# Reading a Nanobody Interface, One Variant at a Time

The target is a nucleotidyltransferase domain-containing protein from Bacteria, and the binder is a nanobody of 120 residues. Every structure and every outcome here is a computed estimate, and nothing has been measured in the laboratory. Residues are numbered sequentially along each chain, so nanobody numbers do not follow an antibody scheme.

Target sequence: MPELQVEPKDLRIIQRILRTLVPGMEVWAFGSRVHGENLKPFSDLDLVVISPVPLPCLQMLDLKEAFTESDLPFKVDLLDWSTLGESFRKKIAQSYLVVQLS

Starting nanobody: QVQLQESGGGLVQAGGSLRLSCAASGSTSGIHGMGWYRQAPGKQRELVAAIPTLRITVYANSVKGRFTISRDNAANTVYLQMNSLKPEDTAVYYCNVKIVRSLVYLEDYWGQGTQVTVSS

Structure prediction before any mutation:
Amino acid sequence: MPELQVEPKDLRIIQRILRTLVPGMEVWAFGSRVHGENLKPFSDLDLVVISPVPLPCLQMLDLKEAFTESDLPFKVDLLDWSTLGESFRKKIAQSYLVVQLS
Amino acid sequence: QVQLQESGGGLVQAGGSLRLSCAASGSTSGIHGMGWYRQAPGKQRELVAAIPTLRITVYANSVKGRFTISRDNAANTVYLQMNSLKPEDTAVYYCNVKIVRSLVYLEDYWGQGTQVTVSS
């Protein structure tokens, strides 16, 4: 089974931040920590919040700041699904894992 | 275990239409995403259309405007309406169902495939 390429302790940090700051929203992981291609020890973690409309700017800023201030050993690139182009959405949809359900 | 039953493929003239369906049965609780992929001879399998969660749809650029994906959640069935078919749409079409049993773990289920052949 495919697994998110993060340590269990780091996954707990990620899920706590998401549960606190975007409760009830679906969030996916994608990119190298999901498909494994070109994965490096400090590769960024790519997350996307599956929102039907743009998230409030302050909510996104708070979420980004929480990841920056966390003890994670890598950066988190946080995206809003509603702002992405169709080609990028297709790429994400081909290979992702669900890290929070709505 | 989940079983997928695909139907609706066949031979059709260019410009014609086909409707594919795929019904999921078995341990179907937790169905999250449903979709269609295709593979032409000598090519990699590519995403055609998906409903990866109930609120969003995704289409390949080559089929946008011609194909429409839909699902009947009560029947655990996904459909692909294919209009204005072209010879380059010729491929084996595979149903895909994604089930989230627990977070960060997706189970992928695939149909056996149904041939779509579009003659010029």

In the starting model, CDR3 lies along a greasy strand of the target. The binder's Leu103 packs on the target's Val98, Val99, Gln100 and Leu101, while Val104 packs on Leu4, Leu11 and Val99 and pairs backbone to backbone with Val98. Lys98 rests on the target's Tyr96. CDR2 covers another patch: Pro52 sits on Trp28, Ile56 on Trp28, Ile50 and Trp81, and Val58 on Trp81 and Lys90. In CDR1, His32 hydrogen-bonds to Glu26, and framework Lys64 forms a salt bridge with Glu86.

Each variant below is compared with the template, meaning the best design so far.

## 1. Positions 58, 105 and 107

Q: What happens when V58L in CDR2 is combined with Y105E and E107I in CDR3?

A: Predicted affinity rises, and all three substitutions enter the template. Leu58 lightly touches the target's Trp81, Arg89, Lys90 and Ala93, where Val58 packed on Trp81 and Lys90. Nearby, the Tyr59 backbone and Asn61 gain hydrogen bonds to Lys90, though the Pro52 backbone loses its bond to Tyr96. Glu105 has no steady contact, and Ile107 only grazes Met1. The new bonds may help, but the trio cannot be separated.

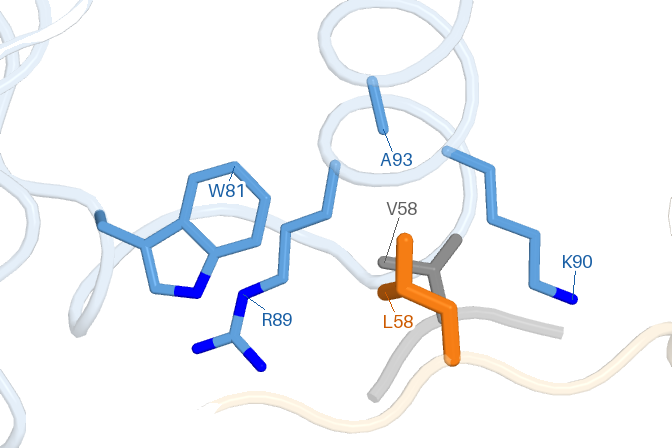
V58L, with the old side chain in gray, the new one in orange and the target's Trp81, Arg89, Lys90 and Ala93 in blue. Each close-up shows one of several predicted models, with close polar atoms joined by dashes; a bond that most other predictions lack is treated as absent in the text.

## 2. Positions 52, 56 and 106

Q: The template's Pro52 packs on the target's Trp28, Ile56 on Ile50 and Trp81, and Leu106 on Tyr96. How do P52T, I56S and L106F fare together?

A: This variant is predicted to be severely damaging, and the template stands. The model finds no reliable placement for it, so new contacts cannot be read. One plausible factor is I56S, which swaps a greasy side chain for a small polar one beside Ile50 and Trp81, but the blame remains shared.

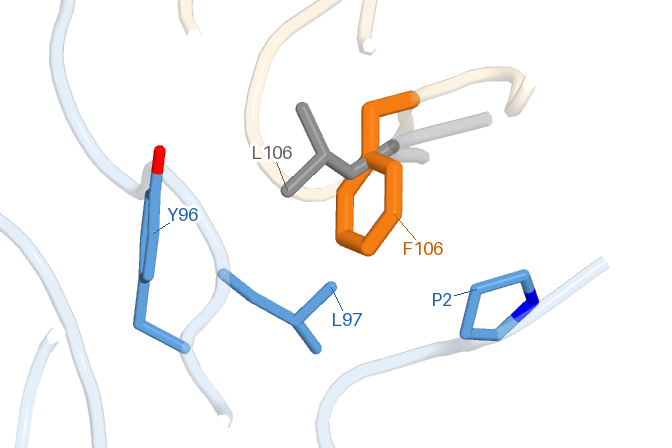
L106F, drawn with the target's Pro2, Tyr96 and Leu97.

## 3. Positions 32, 52 and 98

Q: Can more aromatic surface help, through H32F, P52W and K98Y?

A: Predicted affinity falls sharply, so the template is kept. In the template, His32 hydrogen-bonds to the target's Glu26 and packs on Val98, Pro52 covers Trp28, and Lys98 lies on Tyr96. The variant has no dependable pose. Phenylalanine's side chain cannot hydrogen-bond, so H32F probably gives up the link to Glu26, but the share of each substitution is unknown.

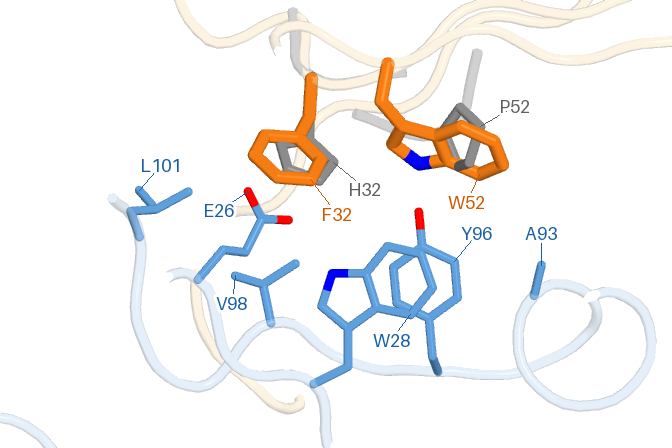
H32F and P52W, laid onto the earlier design's pose, with the target's Glu26, Trp28, Ala93, Tyr96, Val98 and Leu101.

## 4. Positions 58, 103 and 107

Q: What if L58D places an acid near the target's Arg89 and Lys90, while L103H and I107V alter CDR3?

A: The combination is predicted to be highly damaging, and none of it is carried forward. The possible attraction between Asp58 and those basic residues does not rescue it, and the binding pose is unresolved. Leu103 had packed against Val98, Val99, Gln100 and Leu101; a more polar histidine is probably less at home on that largely greasy surface. Still, no single substitution is isolated.

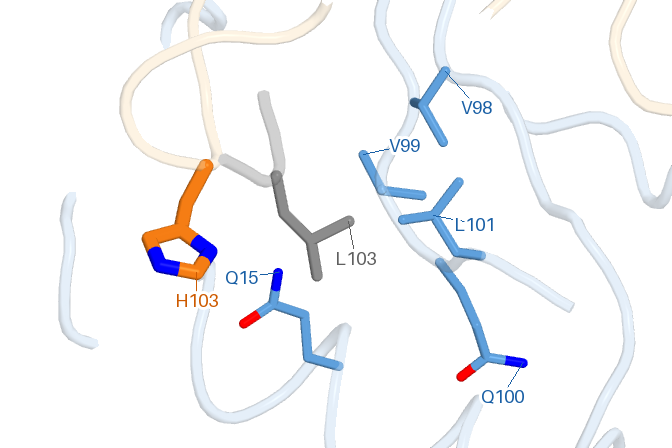
L103H, laid onto the earlier design's pose, with the target's Gln15, Val98, Val99, Gln100 and Leu101.

## 5. Positions 58, 98 and 104

Q: L58W, K98L and V104I all bring in greasy side chains. Does that suit the site?

A: Predicted affinity drops by a large margin, and the template is unchanged. Leu58 had lightly touched Trp81, Arg89, Lys90 and Ala93, Lys98 had covered Tyr96, and Val104 had packed on Leu4, Leu11 and Val99. With no trustworthy pose, their replacements' contacts are unknown. Tryptophan's extra bulk at 58 may be hard to fit, though either partner could also matter.

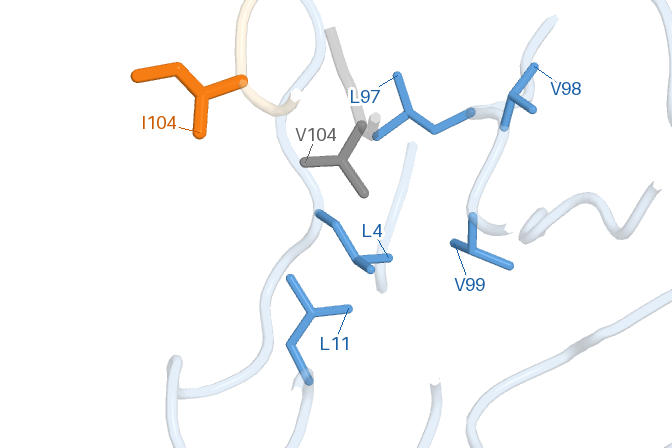
V104I, laid onto the earlier design's pose, with the target's Leu4, Leu11, Leu97, Val98 and Val99.

## 6. Positions 52, 100 and 103

Q: What do larger side chains do when P52F joins V100L and L103W?

A: They are predicted to be strongly damaging as a group, leaving the template in place. Before the change, Pro52 packed on Trp28, Val100 on Val98, and Leu103 across Val98 to Leu101. Afterwards the model cannot settle the complex. Added bulk along the CDR3 contact may disturb a close fit, but the trio does not show which position suffers most.

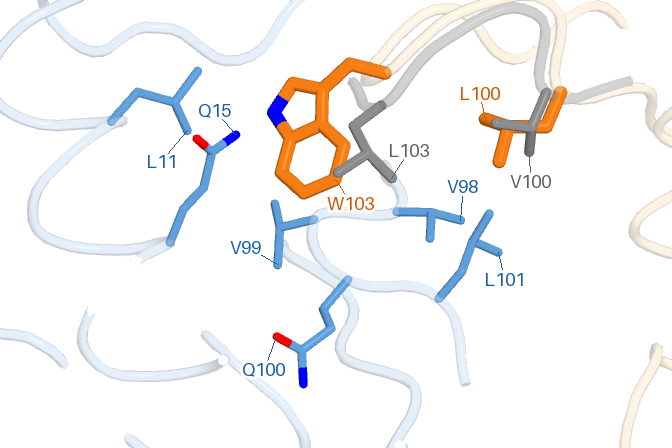
V100L and L103W, with the target's Leu11, Gln15, Val98, Val99, Gln100 and Leu101.

## 7. Positions 56, 58 and 59

Q: How does CDR2 respond to I56L, L58W and Y59E?

A: Badly, by the prediction: affinity falls far below the template's, which remains. Ile56 had packed on the target's Ile50 and Trp81, Leu58 had made light contacts, and Tyr59 had bonded to Lys90 through its backbone. That last bond does not belong to the side chain, so Y59E need not remove it directly. The variant's placement is uncertain, and the contacts do not explain the result.

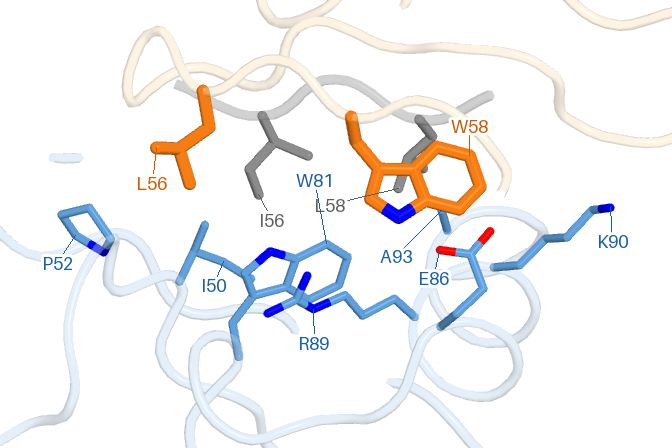
I56L and L58W, with the target's Ile50, Pro52, Trp81, Glu86, Arg89, Lys90 and Ala93.

## 8. Positions 53, 58 and 98

Q: T53S keeps a hydroxyl and K98R keeps a positive charge, while L58P introduces a proline. What is the combined effect?

A: Severely damaging, according to the prediction, so the template stays. Thr53 had hydrogen-bonded to Glu26 and packed on Glu26 and Trp28; Lys98 had packed on Tyr96. No reliable interface emerges for the variant. Proline restricts the backbone, which makes L58P a reasonable suspect, but it was not tried alone.

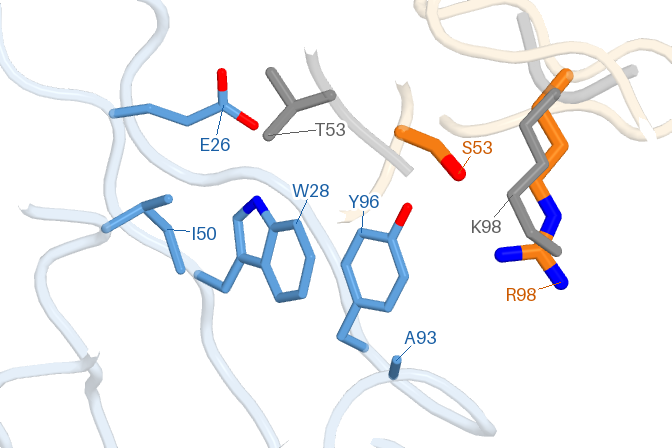
T53S and K98R, with the target's Glu26, Trp28, Ile50, Ala93 and Tyr96.

## 9. Positions 52, 56 and 58

Q: Does CDR2 accept P52Y, I56T and L58M together?

A: No gain appears; predicted affinity falls heavily and the template is retained. The template places Pro52 on Trp28 and Ile56 on Ile50 and Trp81, with Leu58 lightly touching its neighbors. The new arrangement is not resolved. I56T adds polarity where Ile56 met greasy surface, a possible cost, though the other two substitutions may contribute.

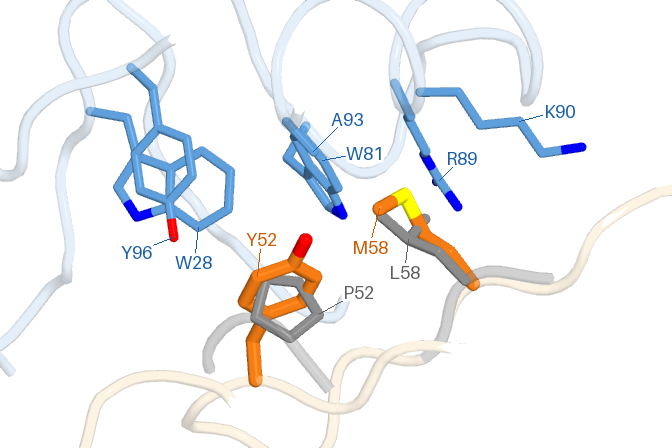
P52Y and L58M, with the target's Trp28, Trp81, Arg89, Lys90, Ala93 and Tyr96.

## 10. Position 52

Q: What does P52W do by itself?

A: It is predicted to be advantageous, and Trp52 joins the template. Pro52 packed on Trp28 alone; Trp52 packs on Trp28 and Ala93 and hydrogen-bonds to Tyr96. His32 also gains a bond to Tyr96 and Leu58 packs on Arg89, while Thr53 loses its bond to Glu26. The larger aromatic side chain likely helps by covering more surface. The same substitution sat in the failed trio with H32F and K98Y, so its company matters.

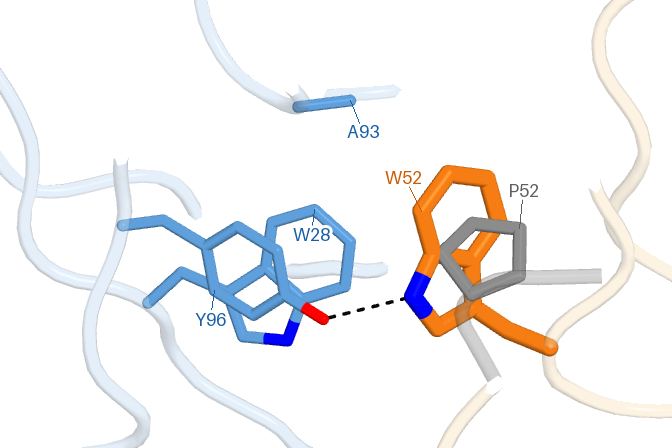
P52W, with the target's Trp28, Ala93 and Tyr96.

## 11. Positions 32, 52 and 102

Q: Starting from the Trp52 template, what follows from H32N, W52L and S102R?

A: The set is predicted to be tolerated, with affinity about level, and the template does not change. Asn32 hydrogen-bonds to Glu26 and Tyr96 but lacks His32's packing on Trp28, Tyr96 and Val98. Leu52 only brushes Trp28 and Ala93, losing Trp52's bond to Tyr96, and Arg102 finds no steady contact. Thr53 regains its bond to Glu26 and Leu54 packs on Ile50, gains that may offset the losses.

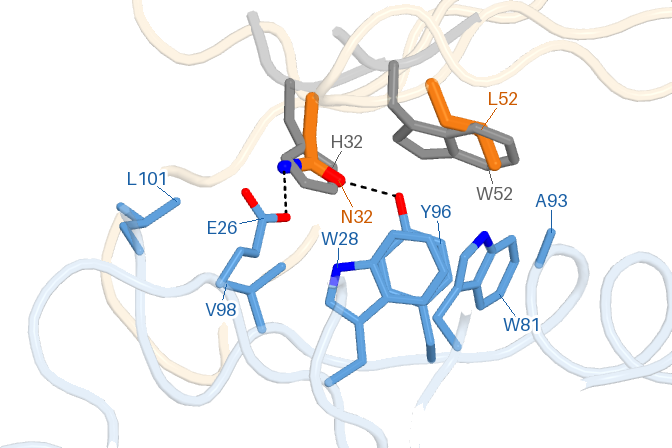
H32N and W52L, with the target's Glu26, Trp28, Trp81, Ala93, Tyr96, Val98 and Leu101.

## 12. Position 58

Q: What happens if L58V alone restores the original valine beside Trp52?

A: Predicted affinity falls, though not drastically, and Leu58 remains in the template. Both side chains pack on Trp81, Arg89 and Lys90. Around them, the Tyr59 backbone bond moves from Lys90 to Glu86, Asn61 loses its bond to Lys90, and Leu47 gains packing on Lys90 and Gln94. The lost bonding to Lys90 may outweigh the new packing.

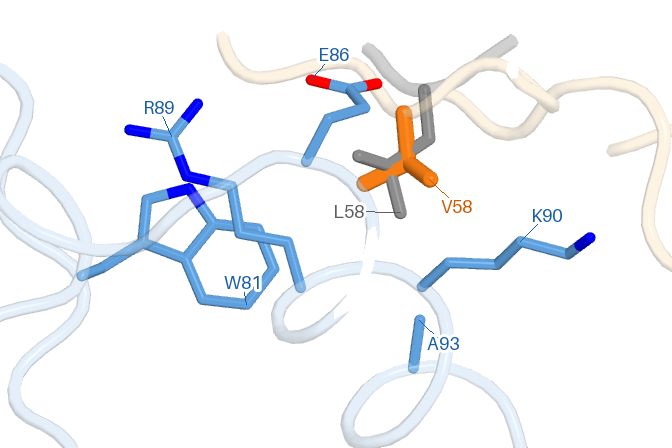
L58V, with the target's Trp81, Glu86, Arg89, Lys90 and Ala93.

## 13. Positions 56, 58 and 104

Q: How does the template respond to I56L, L58K and V104I?

A: The trio is predicted to be profoundly damaging and is dropped. Ile56 had packed on Ile50 and Trp81, Leu58 on Trp81, Arg89 and Lys90, and Val104 on Leu4 and Leu11. The variant's pose is unsettled. Lys58 would bring positive charge near Arg89 and Lys90, so repulsion is a likely contributor, without excusing the other two.

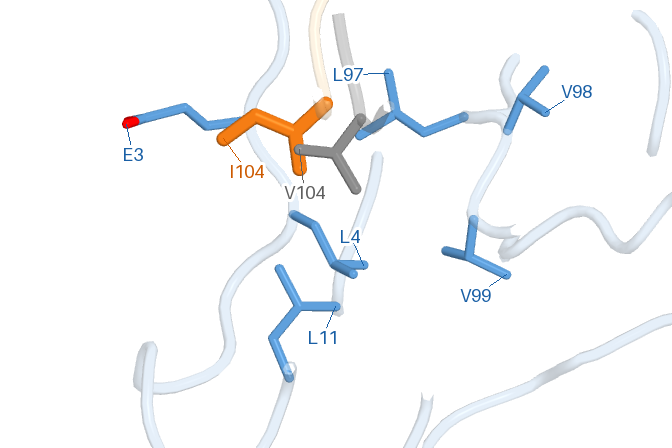
V104I, laid onto the earlier design's pose, with the target's Glu3, Leu4, Leu11, Leu97, Val98 and Val99.

## 14. Positions 58, 103 and 106

Q: What if three leucines become polar or charged, through L58H, L103N and L106R?

A: A steep fall in predicted affinity follows, and the template keeps its leucines. Leu58 packed on Trp81, Arg89 and Lys90, Leu103 on Val98 through Leu101, and Leu106 on Tyr96. No firm placement survives. Losing greasy surface probably hurts, especially along the valine-rich strand, but the three effects cannot be divided.

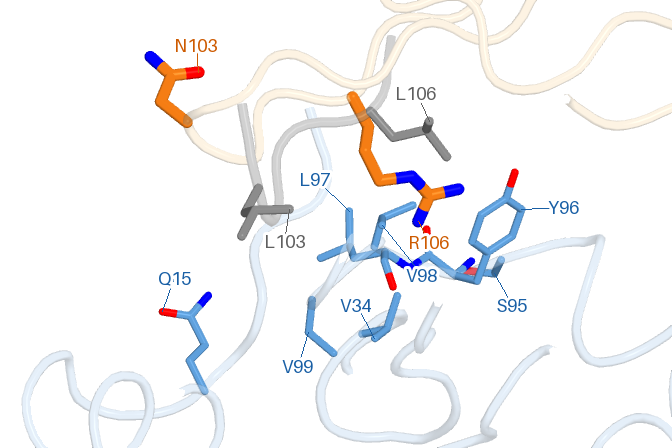
L103N and L106R, laid onto the earlier design's pose, with the target's Gln15, Val34, Ser95, Tyr96, Leu97, Val98 and Val99.

## 15. Position 98

Q: Lys98 lies against the target's Tyr96. Would K98F, an aromatic replacement, do as well?

A: On its own, K98F is predicted to be severely damaging, so Lys98 stays. The model offers no dependable pose. Phenylalanine could in principle pack on a tyrosine, so the old contact alone does not explain so large a loss. The missing positive charge may matter.

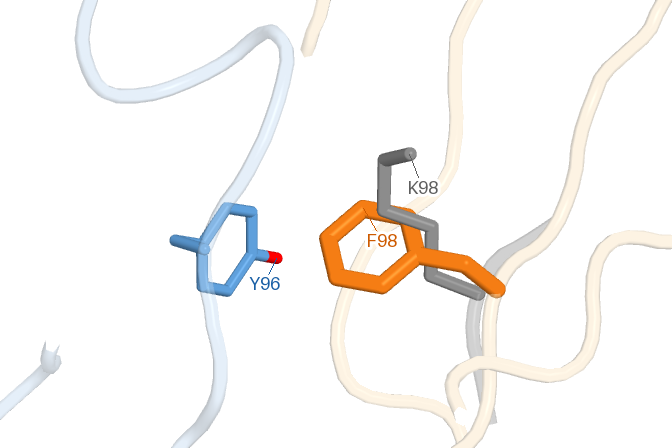
K98F, laid onto the earlier design's pose, with the target's Tyr96.

## 16. Positions 32, 58 and 105

Q: Can L58V work in different company, alongside H32N and E105V?

A: Here predicted affinity rises, and all three substitutions enter the template. Asn32 bonds to Glu26 and Tyr96, replacing His32's packing and its single bond to Tyr96. Val58 still packs on Trp81, Arg89 and Lys90, and Val105 has no steady contact. Tyr37 and Leu47 gain packing on Gln94, Leu47 also on Lys90, while Tyr59 and Asn61 lose bonds to Lys90. Asn32's added bond to Glu26 may help, but credit belongs to the group.

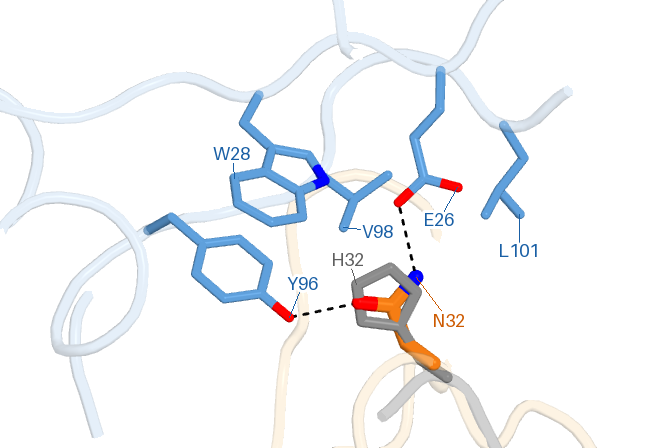
H32N, with the target's Glu26, Trp28, Tyr96, Val98 and Leu101.

## 17. Positions 33, 55 and 58

Q: What do G33S, R55S and a return to leucine through V58L do to this template?

A: They are predicted to be very damaging together, and the template holds. Ser33, like Gly33, barely reaches Tyr96. Arg55 packed on the target's Pro52, which Ser55 only grazes. Leu58 keeps Val58's contacts and the bonds to Lys90 return, but Tyr37 and Leu47 lose their packing. Shortening Arg55 may contribute; the contacts do not fully account for the size of the fall.

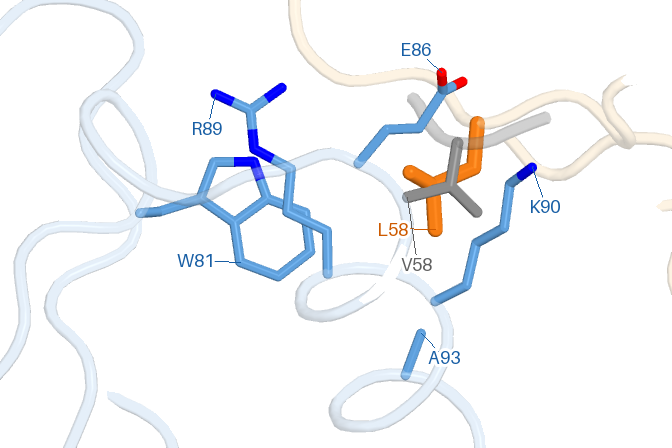
V58L, with the target's Trp81, Glu86, Arg89, Lys90 and Ala93.

## 18. Positions 32, 59 and 98

Q: What if N32H restores histidine while Y59F and K98G change two more positions?

A: Predicted affinity plunges, and the template is kept. His32 retains the bonds to Glu26 and Tyr96 and adds packing on Trp28, Tyr96 and Val98. Phe59 preserves the backbone bond to Glu86. Gly98, however, has no side chain to cover Tyr96, and that contact disappears. This is a likely source of harm, though the trio does not prove it.

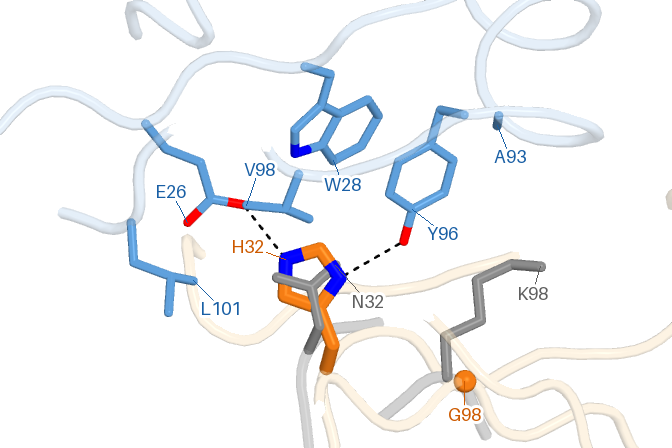
N32H and K98G, with the target's Glu26, Trp28, Ala93, Tyr96, Val98 and Leu101.

## 19. Position 55

Q: How much does Arg55 matter when R55G is made alone?

A: The substitution is predicted to be damaging, plainly but not hugely, and Arg55 stays. Gly55 loses the packing on the target's Pro52. Ile56 also leaves Pro52, and Trp52 no longer packs on Tyr96, while Leu54 gains contacts with Glu26 and Ile50. Removing the long side chain probably costs useful surface that Leu54 does not replace.

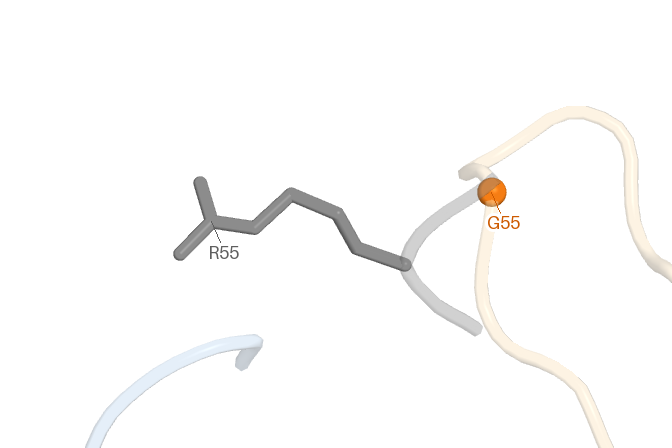
R55G, with the old binder laid onto the new pose and no target residue close enough to be drawn.

## The design that stands at the end

The best design is the template from variant 16. It differs from the start by H32N, P52W, Y105V and E107I, with valine back at 58, and its predicted affinity is far higher than the starting design's.

Final nanobody: QVQLQESGGGLVQAGGSLRLSCAASGSTSGINGMGWYRQAPGKQRELVAAIWTLRITVYANSVKGRFTISRDNAANTVYLQMNSLKPEDTAVYYCNVKIVRSLVVLIDYWGQGTQVTVSS

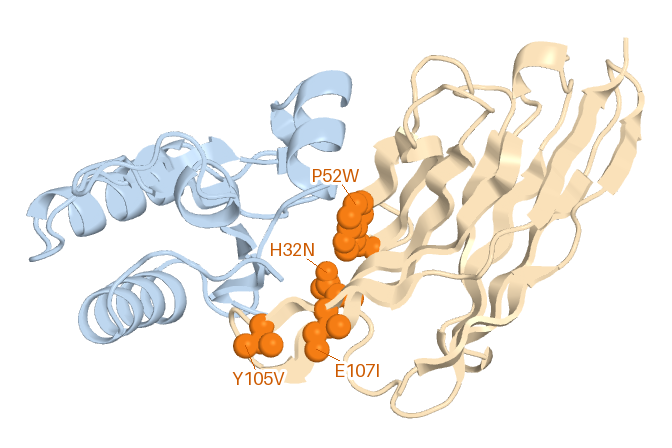
The whole final complex, with the target in pale blue, the binder in pale orange and the side chains that differ from the start as orange spheres.

## What this target wants from a binder

The predictions favor a broad, greasy CDR3 contact. Leu103 on Val98 to Leu101, and Val104 on Leu4, Leu11 and Val99, anchor it in the model. Every variant altering either position fared far worse, always in company, so keeping both is prudent rather than proven necessary. Lys98 has firmer support: K98F alone was severely damaging.

In CDR2, position 52 favors tryptophan, which reaches Trp28, Ala93 and Tyr96. Ile56 suits the greasy patch of Ile50 and Trp81, though its replacements were never tested alone. Position 58 favors valine or leucine, with the better choice depending on its neighbors; the charged, polar and bulky replacements all appeared in failing groups. Arg55 earns its place against the target's Pro52, as its removal alone shows.

At position 32, a side chain able to hydrogen-bond with Glu26 and Tyr96 looks useful, and asparagine serves in the final design. The predictions advise against polar intrusions into the CDR3 contact, positive charge near Arg89 and Lys90, and assuming that a substitution behaves the same in every background.